Fitting a nanobody to a polar patch on a DUF371 protein

A surface of charged and polar side chains is awkward to bind. Water already serves those groups well, so a binder has to replace the hydrogen bonds it displaces, match the charges it approaches and make use of whatever oily surface is on offer. That is the problem posed by this patch of loops and strands on a DUF371 domain-containing protein from Saccharolobus solfataricus. All structures and binding changes here are computed, and none is measured.

The target sequence is: MIAIDKVKIKGHHNVRAFHKTTLEITKDDYLTSRGDCIIGILANKGARDLSEDLKKIARNDKSFIYGVIRVKEFLDVVHGRGSSKFTFENQNKIIFRKSTFIEGSTVMINSDKAARDINREIIDLLKTEIEGEIIILASDQPLEDKEILRIVVNLNPRSST

The starting binder, a 116-residue nanobody, is: QVQLQESGGGLVQAGGSLRLSCVASGRISDDYEMVWFRQAPGKERKFVAAIQDGVTDYAESVKGRFTISRDNAKNTVHLQMNSLKPEDTAVYYCHSGLRDTDVSYWGKGTQVTVSS

A model of the two together, with the target as the first chain:
């Protein structure tokens, strides 16, 4: 069983993405150098705004969470786990953590990537006001990257003439 | 534990200037993000300017007119407001916090009124 949600973001000239243990997106319309963890602002969703189907699957210690960061033609995939302790109460931001720390914005723990681990081509683009997106998948079974990418392509099929 | 106190508000004609100050009662390191927000009557509180560790950001509506600065020796943040417009009329609030935490302190606000 797989649930999916898409979060729109914008870049900002102060994006640095050097934080070693977390990755964050925020609804805030500003960013200072504290954006070591923040890769996108003006997000259209915080943790609370994610779909109920995604929250149901993610609130399980055996679940898998994937974050697909997409900016122009570039993709990066973040892998981690769900938790029965996720609350999804934060309305303003979404955080992926390498640790197991949980508060209202945490939607992934045991992440394999923090902000500093994201493809630098993506980060360089996010240092402008470019639009991007994060597709969040929750699954009760592990997915291979091939499956994840196929699902993402089907959500945003190519325009053809 | 930290108290923030704004000053420097008042009445000014359009095209004029004001300088707001926000003094913290406790030591605030460069790690703390210092933010000015404003709230016009009947409106939501909106971002104006932020500074942290020498890095600044501004709302589009104030870019080129407002300058945020920090004086660590005096534990003070300033907002220099030039070329003021009637649309800048609001209560201005100083805020201090650490992003990715619950740490947050607010001042009481200072009124800025710009007459045409």
């Amino acid at each position: 069983m797989i649930a999916i949600d898409k979060v729109k973001i914008k870049g900002h000239h102060n994006v640095r993405a050097f934080h070693k243990t977390t990755l964050e997106i925020t609804k805030d319309d500003y960013l200072t150098s504290r954006g070591d963890c923040i890769i996108g602002i003006l997000a259209n969703k915080g943790a609370r705004d994610l779909s109920e189907d995604l929250k149901k699957i993610a609130r399980n210690d055996k679940s898998f969470i994937y974050g697909v960061i997409r900016v122009k033609e570039f993709l990066d995939v973040v892998h981690g786990r769900g938790s029965s302790k996720f609350t999804f109460e934060n309305q303003n931001k979404i955080i992926f953590r390498k640790s197991t720390f949980i508060e209202g914005s945490t939607v992934m723990i045991n992440s394999d990537k923090a902000a500093r681990d994201i493809n630098r081509e993506i980060i360089d683009l996010l240092k402008t006001e470019i639009e991007g997106e994060i597709i969040i998948l929750a699954s009760d079974q592990p997915l291979e990257d091939k499956e994840i990418l196929r699902i993402v392509v089907n959500l945003n099929p190519r325009s053809s003439t | 534990q930290v108290q923030l106190q704004e000053s420097g508000g008042g009445l000014v004609q359009a095209g004029g200037s004001l300088r707001l100050s926000c003094v913290a009662s406790g030591r605030i390191s460069d790690d703390y993000e210092m933010v000015w927000f404003r709230q016009a009557p009947g409106k939501e509180r909106k971002f104006v300017a932020a500074i942290q560790d020498g890095v600044t950001d501004y709302a589009e509506s104030v870019k080129g007119r407002f300058t945020i600065s920090r004086d660590n020796a005096k534990n003070t943040v300033h907002l220099q407001m030039n070329s003021l417009k009637p649309e800048d009329t609001a209560v201005y609030y100083c805020h201090s916090g650490l992003r990715d935490t619950d740490v947050s302190y607010w001042g009481k606000g200072t009124q800025v009124t710009v007459s045409s």

Residues are numbered sequentially along each chain, with no antibody numbering scheme. At the start, the binder's V35, F47 and A50 gather around the target's Y30, while its E33 and Q52 hydrogen-bond to the target's T32. In CDR3, the third binding loop, R99 forms a salt bridge with the target's D28, and D100 sits near the target's similarly charged E24. Each mutant is made from the running best and compared with it.

With L to F at position 98, the binder's predicted hold on the target loosens. L98, in CDR3, has no lasting contact with the target, and the mutant cannot be placed reliably, so contacts do not explain the loss. The starting design remains the running best.

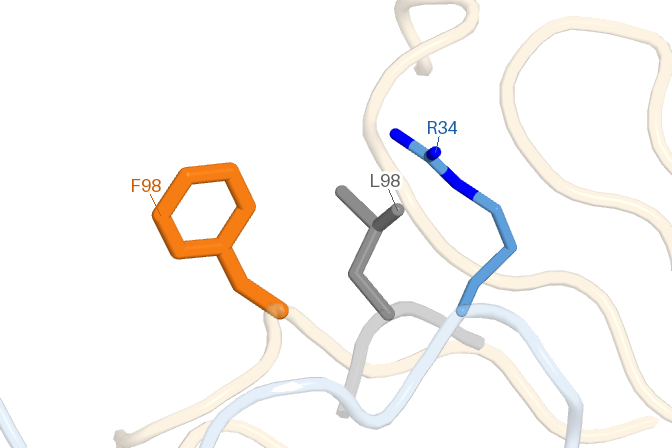
The L to F replacement at position 98 is shown with the target's R34, with the old side chain gray, the new one orange and target residues blue. Only one of the repeated predictions is pictured each time, with dashes for its possible hydrogen bonds; the discussion ignores those that don't recur across predictions.

Carrying T to F at position 101, the binder is expected to attach about as firmly as before. This CDR3 threonine only grazes the target's K93, whereas the new ring rests against the target's own F101. The binder shifts, however, losing contact between its A50 and the target's Y30 and rearranging its contacts with the target's T32. Gains and losses may simply cancel, and the replacement is not kept.

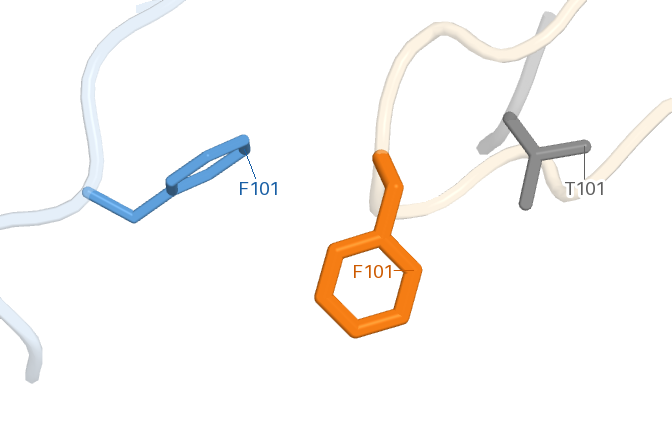
The T to F replacement at binder position 101 is shown with the target's F101.

When S to P at position 29 and V to I at position 55 are introduced, the modelled complex is tighter. Position 29, in CDR1, has no regular target contact in either form. In CDR2, V55 lies against the target's S33, while the longer I55 lies against R34, whose carbon stem suits an oily neighbor. The binder's D100 and D102 also pick up contacts. Proline might help by stiffening its loop, but the credit cannot be divided. Both replacements enter the running best.

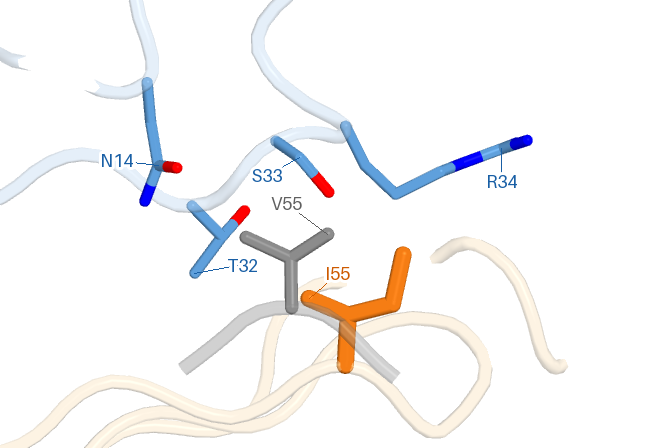
The V to I replacement at position 55 is shown with the target's N14, T32, S33 and R34.

In this binder, V to L at position 35 together with D to K at position 53 reduces predicted binding. L35 touches the target's Y30, just as valine does. In CDR2, D53 forms a salt bridge with the target's R34, but K53 carries the same charge as that arginine and lies against the target's S33 instead. The lost charge pair is a plausible cause, though the leucine may contribute. Neither is kept.

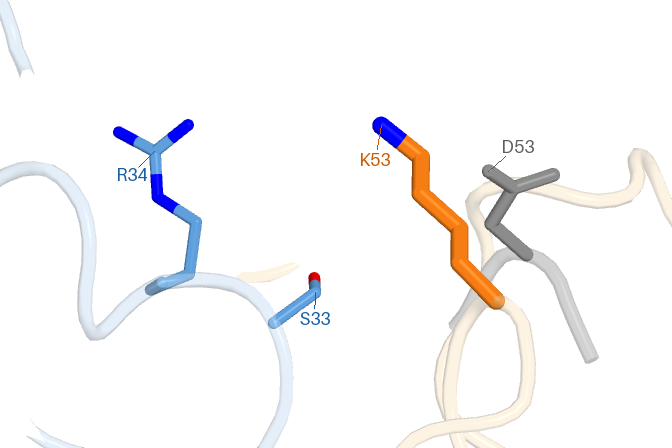
The D to K replacement at position 53 is shown with the target's S33 and R34.

The mutant with D to Q at position 53 and D to K at position 102 is predicted to bind far less tightly than the running best. Glutamine removes the charge that pairs with the target's R34. Lysine replaces a CDR3 aspartate that hydrogen-bonds to the target's N90 and S105 and to the backbone from E103 to S105. No dependable binding position emerges, perhaps because both anchors are disturbed at once. Both aspartates stay.

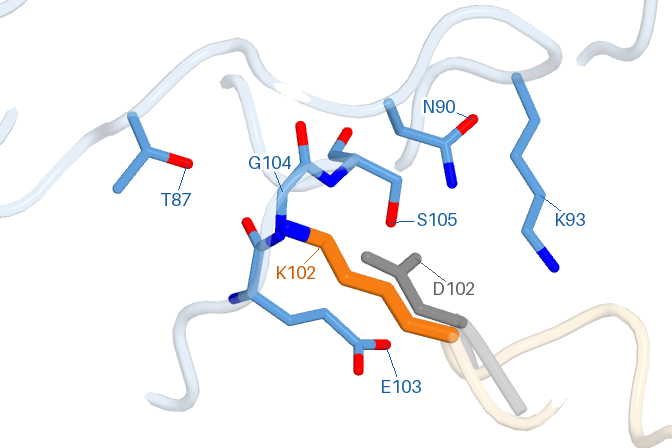
The D to K replacement at position 102, laid onto the earlier design's pose, is shown with the target's N90, K93, E103, G104 and S105.

With D to G at position 100, the computed hold on the target tightens. The aspartate hydrogen-bonds to the target's H19 and presses against H19, T22 and C37. Glycine gives all that up, but keeps a backbone hydrogen bond to the target's R97 and adds one to E24. Removing the side chain probably lets CDR3 settle against the target's strands, and it also takes a negative charge away from the vicinity of E24. G100 joins the running best.

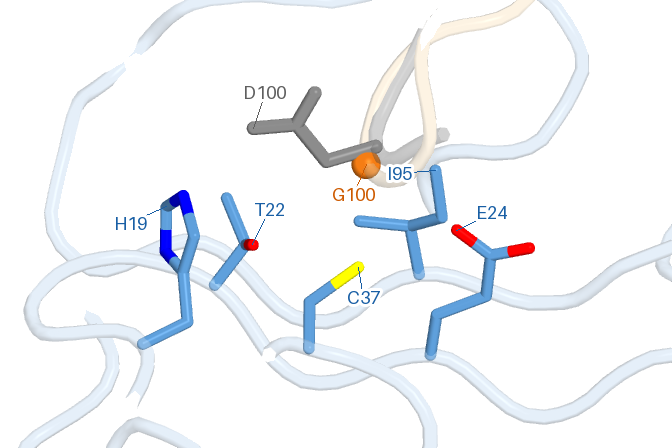
The D to G replacement at position 100 is shown with the target's H19, T22, E24, C37 and I95.

Carrying D to S at position 31 and D to M at position 57, the binder is predicted to attach more firmly. Position 31, in CDR1, stays clear of the target. In CDR2, D57 touches the target's T32, while the flexible, oily methionine covers both L31 and T32. The binder's E33 trades its hydrogen bond to T32 for contact with the target's Y30. Better nonpolar contact is a reasonable explanation, though the serine's share is unknown. Both are carried forward.

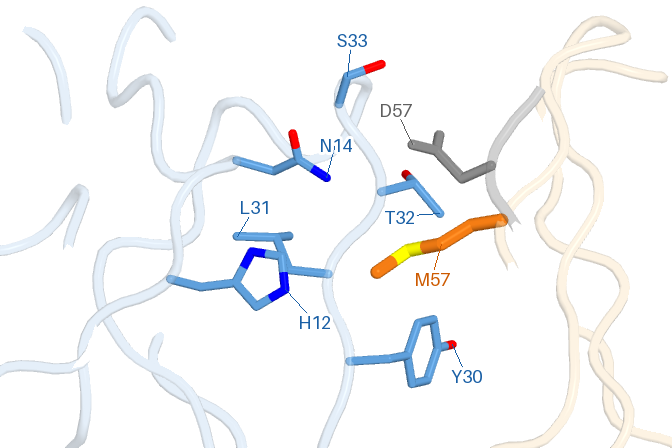
The D to M replacement at position 57 is shown with the target's H12, N14, Y30, L31, T32 and S33.

When D to N at position 53 is introduced, the predicted complex is weaker. Asparagine has nearly the shape of aspartate but no charge. The salt bridge with the target's R34 disappears, and N53 finds no lasting partner. Because this replacement comes alone, it is good evidence that the negative charge matters. D53 stays.

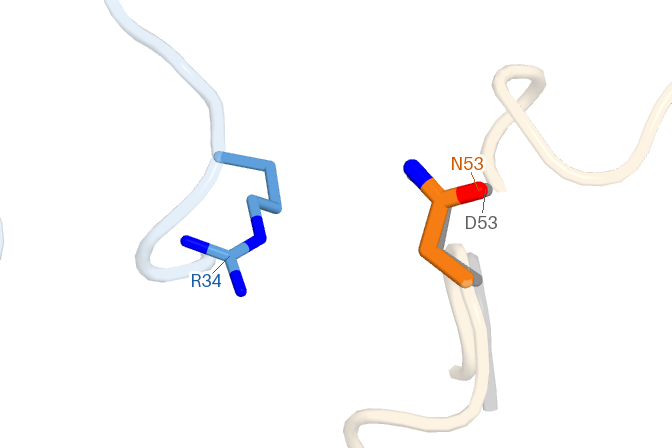
The D to N replacement at position 53 is shown with the target's R34.

In this binder, V to T at position 35 with D to F at position 102 sharply reduces expected binding. Threonine puts a hydroxyl where valine meets the target's Y30, and a phenylalanine ring cannot reproduce the aspartate's hydrogen bonds to the target's N90 and S105. The mutant's placement is too uncertain to show which matters more, and both are dropped.

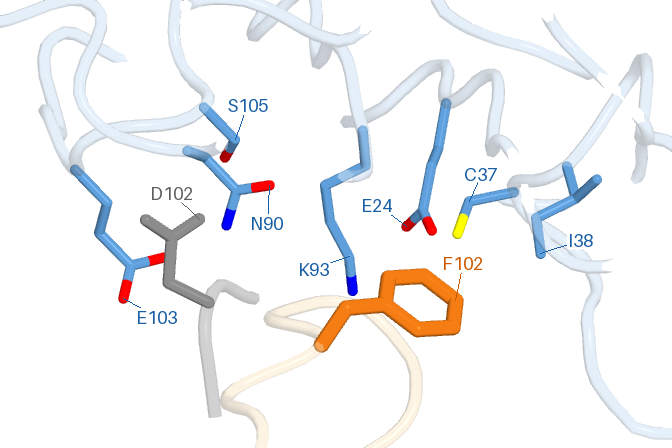
The D to F replacement at position 102, laid onto the earlier design's pose, is shown with the target's N90, K93, E103 and S105.

The mutant with M to D at position 57 and L to R at position 98 is modelled as binding less tightly than the running best. The restored aspartate hydrogen-bonds to the target's S33 but loses touch with L31. L98 only brushes the target's K93, and R98 has no stable contact. The binder's E33 and V35 also pull away from the target's Y30. The new polar contacts may not repay the lost oily ones, though the arginine could share the blame. Neither is kept.

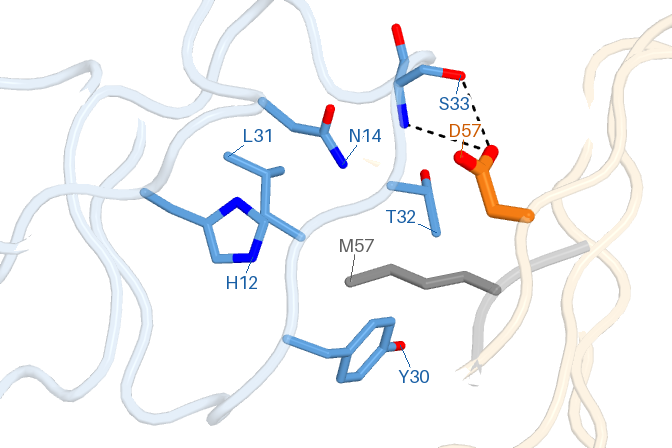
The M to D replacement at position 57 is shown with the target's Y30, L31, T32 and S33.

With I to L at position 55 and D to E at position 102, the predicted hold loosens greatly. Leucine still lies against the target's R34. Glutamate preserves the hydrogen bonds to the target's N90 and S105, but loses the one to the G104 backbone and fits less closely against N90 and S105. Its extra carbon may be too much for this loop, although such modest changes do not fully explain so large a drop. The running best stands.

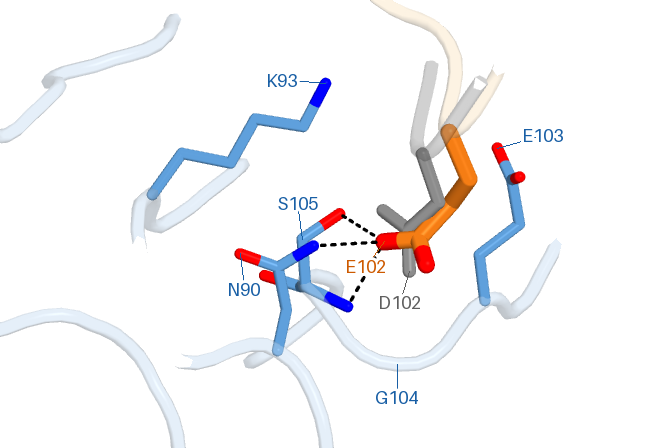
The D to E replacement at position 102 is shown with the target's N90, K93, E103, G104 and S105.

Carrying A to G at position 50 and T to K at position 101, the binder is expected to attach much less firmly. A50, in CDR2, just reaches the target's Y30 and T32, and glycine removes its methyl group. T101 makes a backbone hydrogen bond to the target's K93, so lysine would bring a positive charge near another. Either could hurt, but there is no trustworthy arrangement to inspect. Both are discarded.

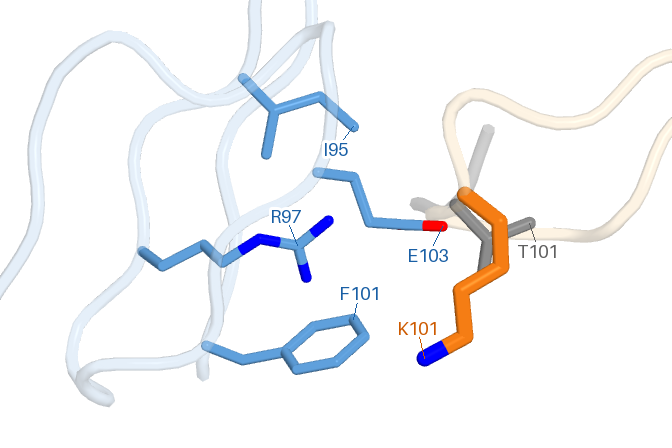
The T to K replacement at position 101, laid onto the earlier design's pose, is shown with the target's I95, R97, F101 and E103.

When V to S at position 35 and M to Y at position 57 are introduced, the computed complex is far weaker. The small, polar serine hardly reaches the target's Y30. Tyrosine hydrogen-bonds to the target's S33 but gives up methionine's contact with L31, and the binder's I55 slips off the target's R34. Nonpolar contact thins along this whole loop, which probably outweighs the new hydrogen bonds. Neither is kept.

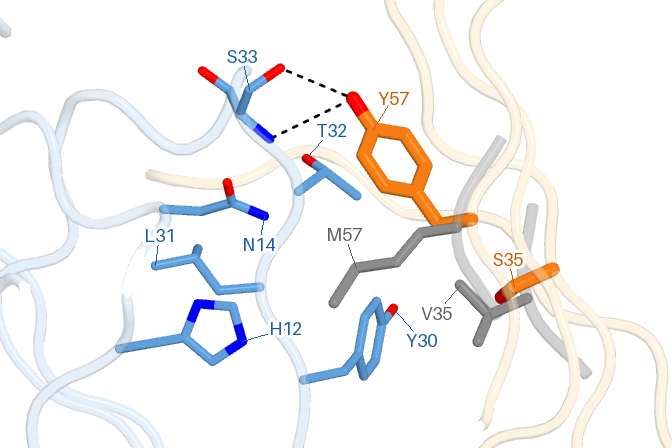
The M to Y replacement at position 57 and V to S at position 35 are shown with the target's Y30, L31, T32 and S33.

In this binder, E to V at position 33 with R to I at position 99 reduces modelled binding. E33 hydrogen-bonds to the target's Y30 and rests against it, while valine only skims Y30 and T32. R99 forms salt bridges with the target's E24 and D28 and also hydrogen-bonds to Y30. Isoleucine touches the target's G35 and I38 but offers nothing to those acids. Oily side chains seem poor substitutes for at least one of these polar residues, and both originals stay.

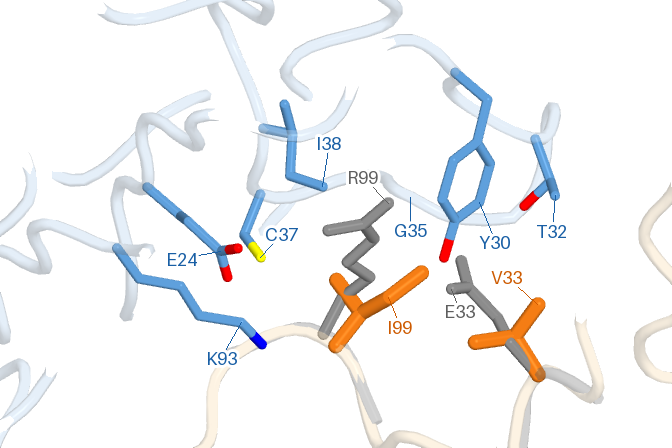
The R to I replacement at position 99 and E to V at position 33 are shown with the target's E24, Y30, T32, G35 and I38.

The mutant with A to V at position 50 is predicted to bind more tightly than the running best. Where alanine only just reaches the target's Y30 and T32, valine sits snugly against both, probably filling spare room with its extra methyl groups. The binder's R99 gains a hydrogen bond to the Y30 backbone, while its E33 lies less closely against that tyrosine. V50 is carried forward.

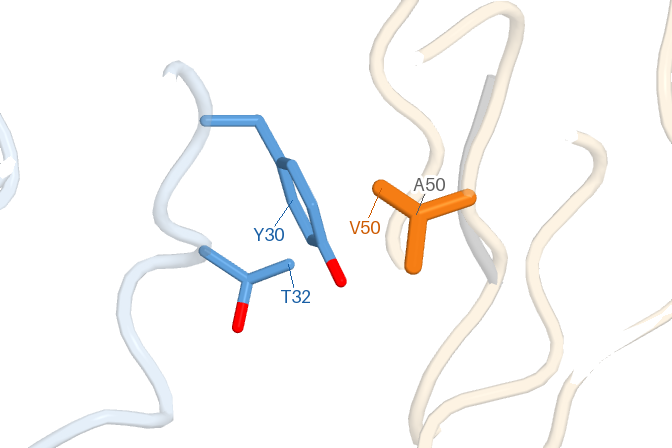
The A to V replacement at position 50 is shown with the target's Y30 and T32.

With I to V at position 55, the predicted hold is essentially unchanged. Valine still reaches the target's R34, and the binder's M57 exchanges contact with the target's T32 for H12. Either branched side chain appears adequate at this stage, which cautions against crediting isoleucine alone for the earlier gain it shared with P29. I55 stays.

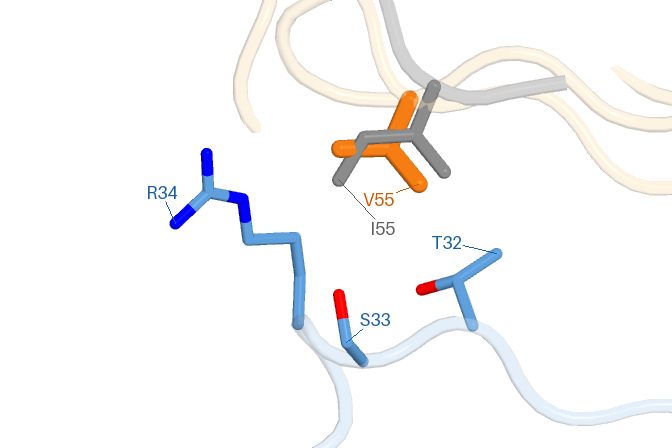
The I to V replacement at position 55 is shown with the target's T32, S33 and R34.

Carrying G to K at position 100, the binder is predicted to attach far less firmly. Lysine keeps the backbone hydrogen bonds to the target's E24 and R97 and adds contact with H19 and C37. Elsewhere, though, the binder's M57 leaves the target's L31 and T32, and its R99 loses the bond to the Y30 backbone. Since acidic and basic side chains both do worse than glycine, the likely problem is bulk that unseats the binder. G100 stays.

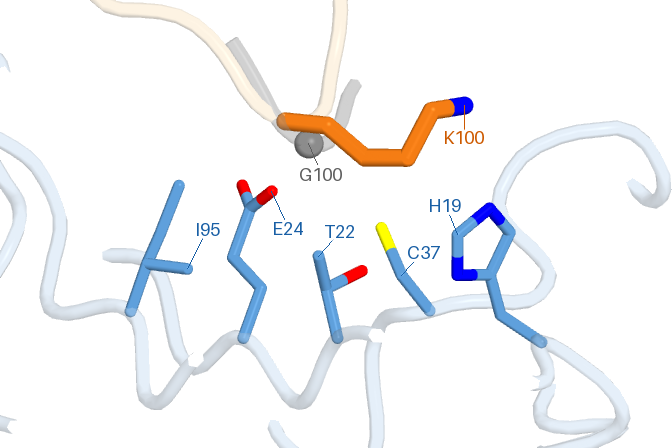
The G to K replacement at position 100 is shown with the target's H19, T22, E24, C37 and I95.

When M to H at position 57 and G to D at position 100 are introduced, the expected complex is much weaker. Histidine puts a stiffer, more polar group where methionine covers the target's L31 and T32, and aspartate restores a side chain beside the target's E24. The mutant cannot be positioned with any certainty. The result agrees with the earlier preference for glycine, but leaves histidine's part unknown. Neither is kept.

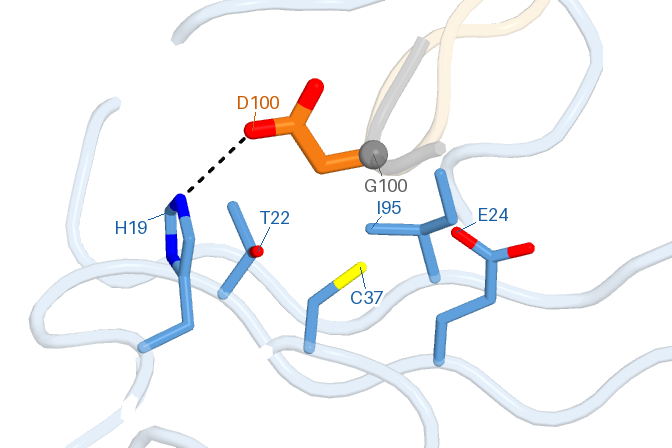
The G to D replacement at position 100 is shown with the target's H19, T22, E24, C37 and I95.

The best design overall is therefore the mutant that introduced V50. It differs from the start by P29, S31, V50, I55, M57 and G100, and is predicted to bind far better, with a confidently modelled interface.

Its sequence is: QVQLQESGGGLVQAGGSLRLSCVASGRIPDSYEMVWFRQAPGKERKFVAVIQDGITMYAESVKGRFTISRDNAKNTVHLQMNSLKPEDTAVYYCHSGLRGTDVSYWGKGTQVTVSS

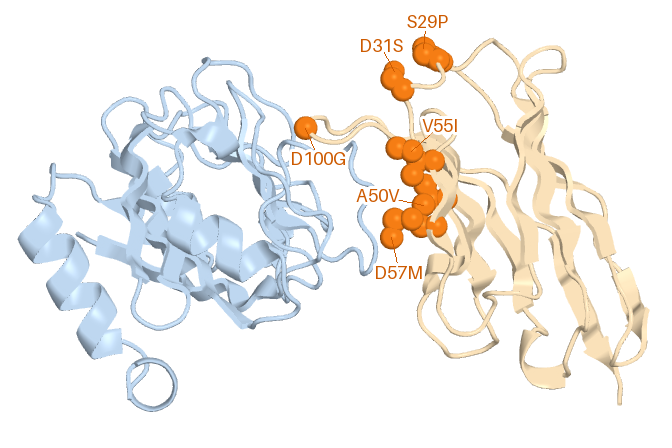
The whole final complex is shown with the target pale blue, the binder pale orange and the side chains that differ from the start as orange spheres.

The predictions favor a binder that covers the target's Y30, L31 and T32 with well-fitted nonpolar side chains. The binder's V35, F37, F47 and V50 surround the tyrosine, and M57 extends over L31 and T32. Valine beats alanine at position 50, and isoleucine or valine serves at 55, against the target's R34. Around this patch, the predictions favor matched polar groups: a negative charge at binder position 53 for R34, arginine at 99 for the target's E24 and D28, and hydrogen bonds from the binder's E33 and Q52 to Y30 and T32.

In CDR3, they favor glycine at 100, with backbone bonds from positions 100 and 101 to the target's strands, and a short aspartate at 102 for the target's N90 and its loop from E103 to S105. The clearest things to avoid are a bulky side chain at 100, loss of the charge at 53 and phenylalanine at 98. Polar replacements at 35 and 57, and any departure from R99 or D102, also look unfavorable, though that evidence comes only from paired replacements.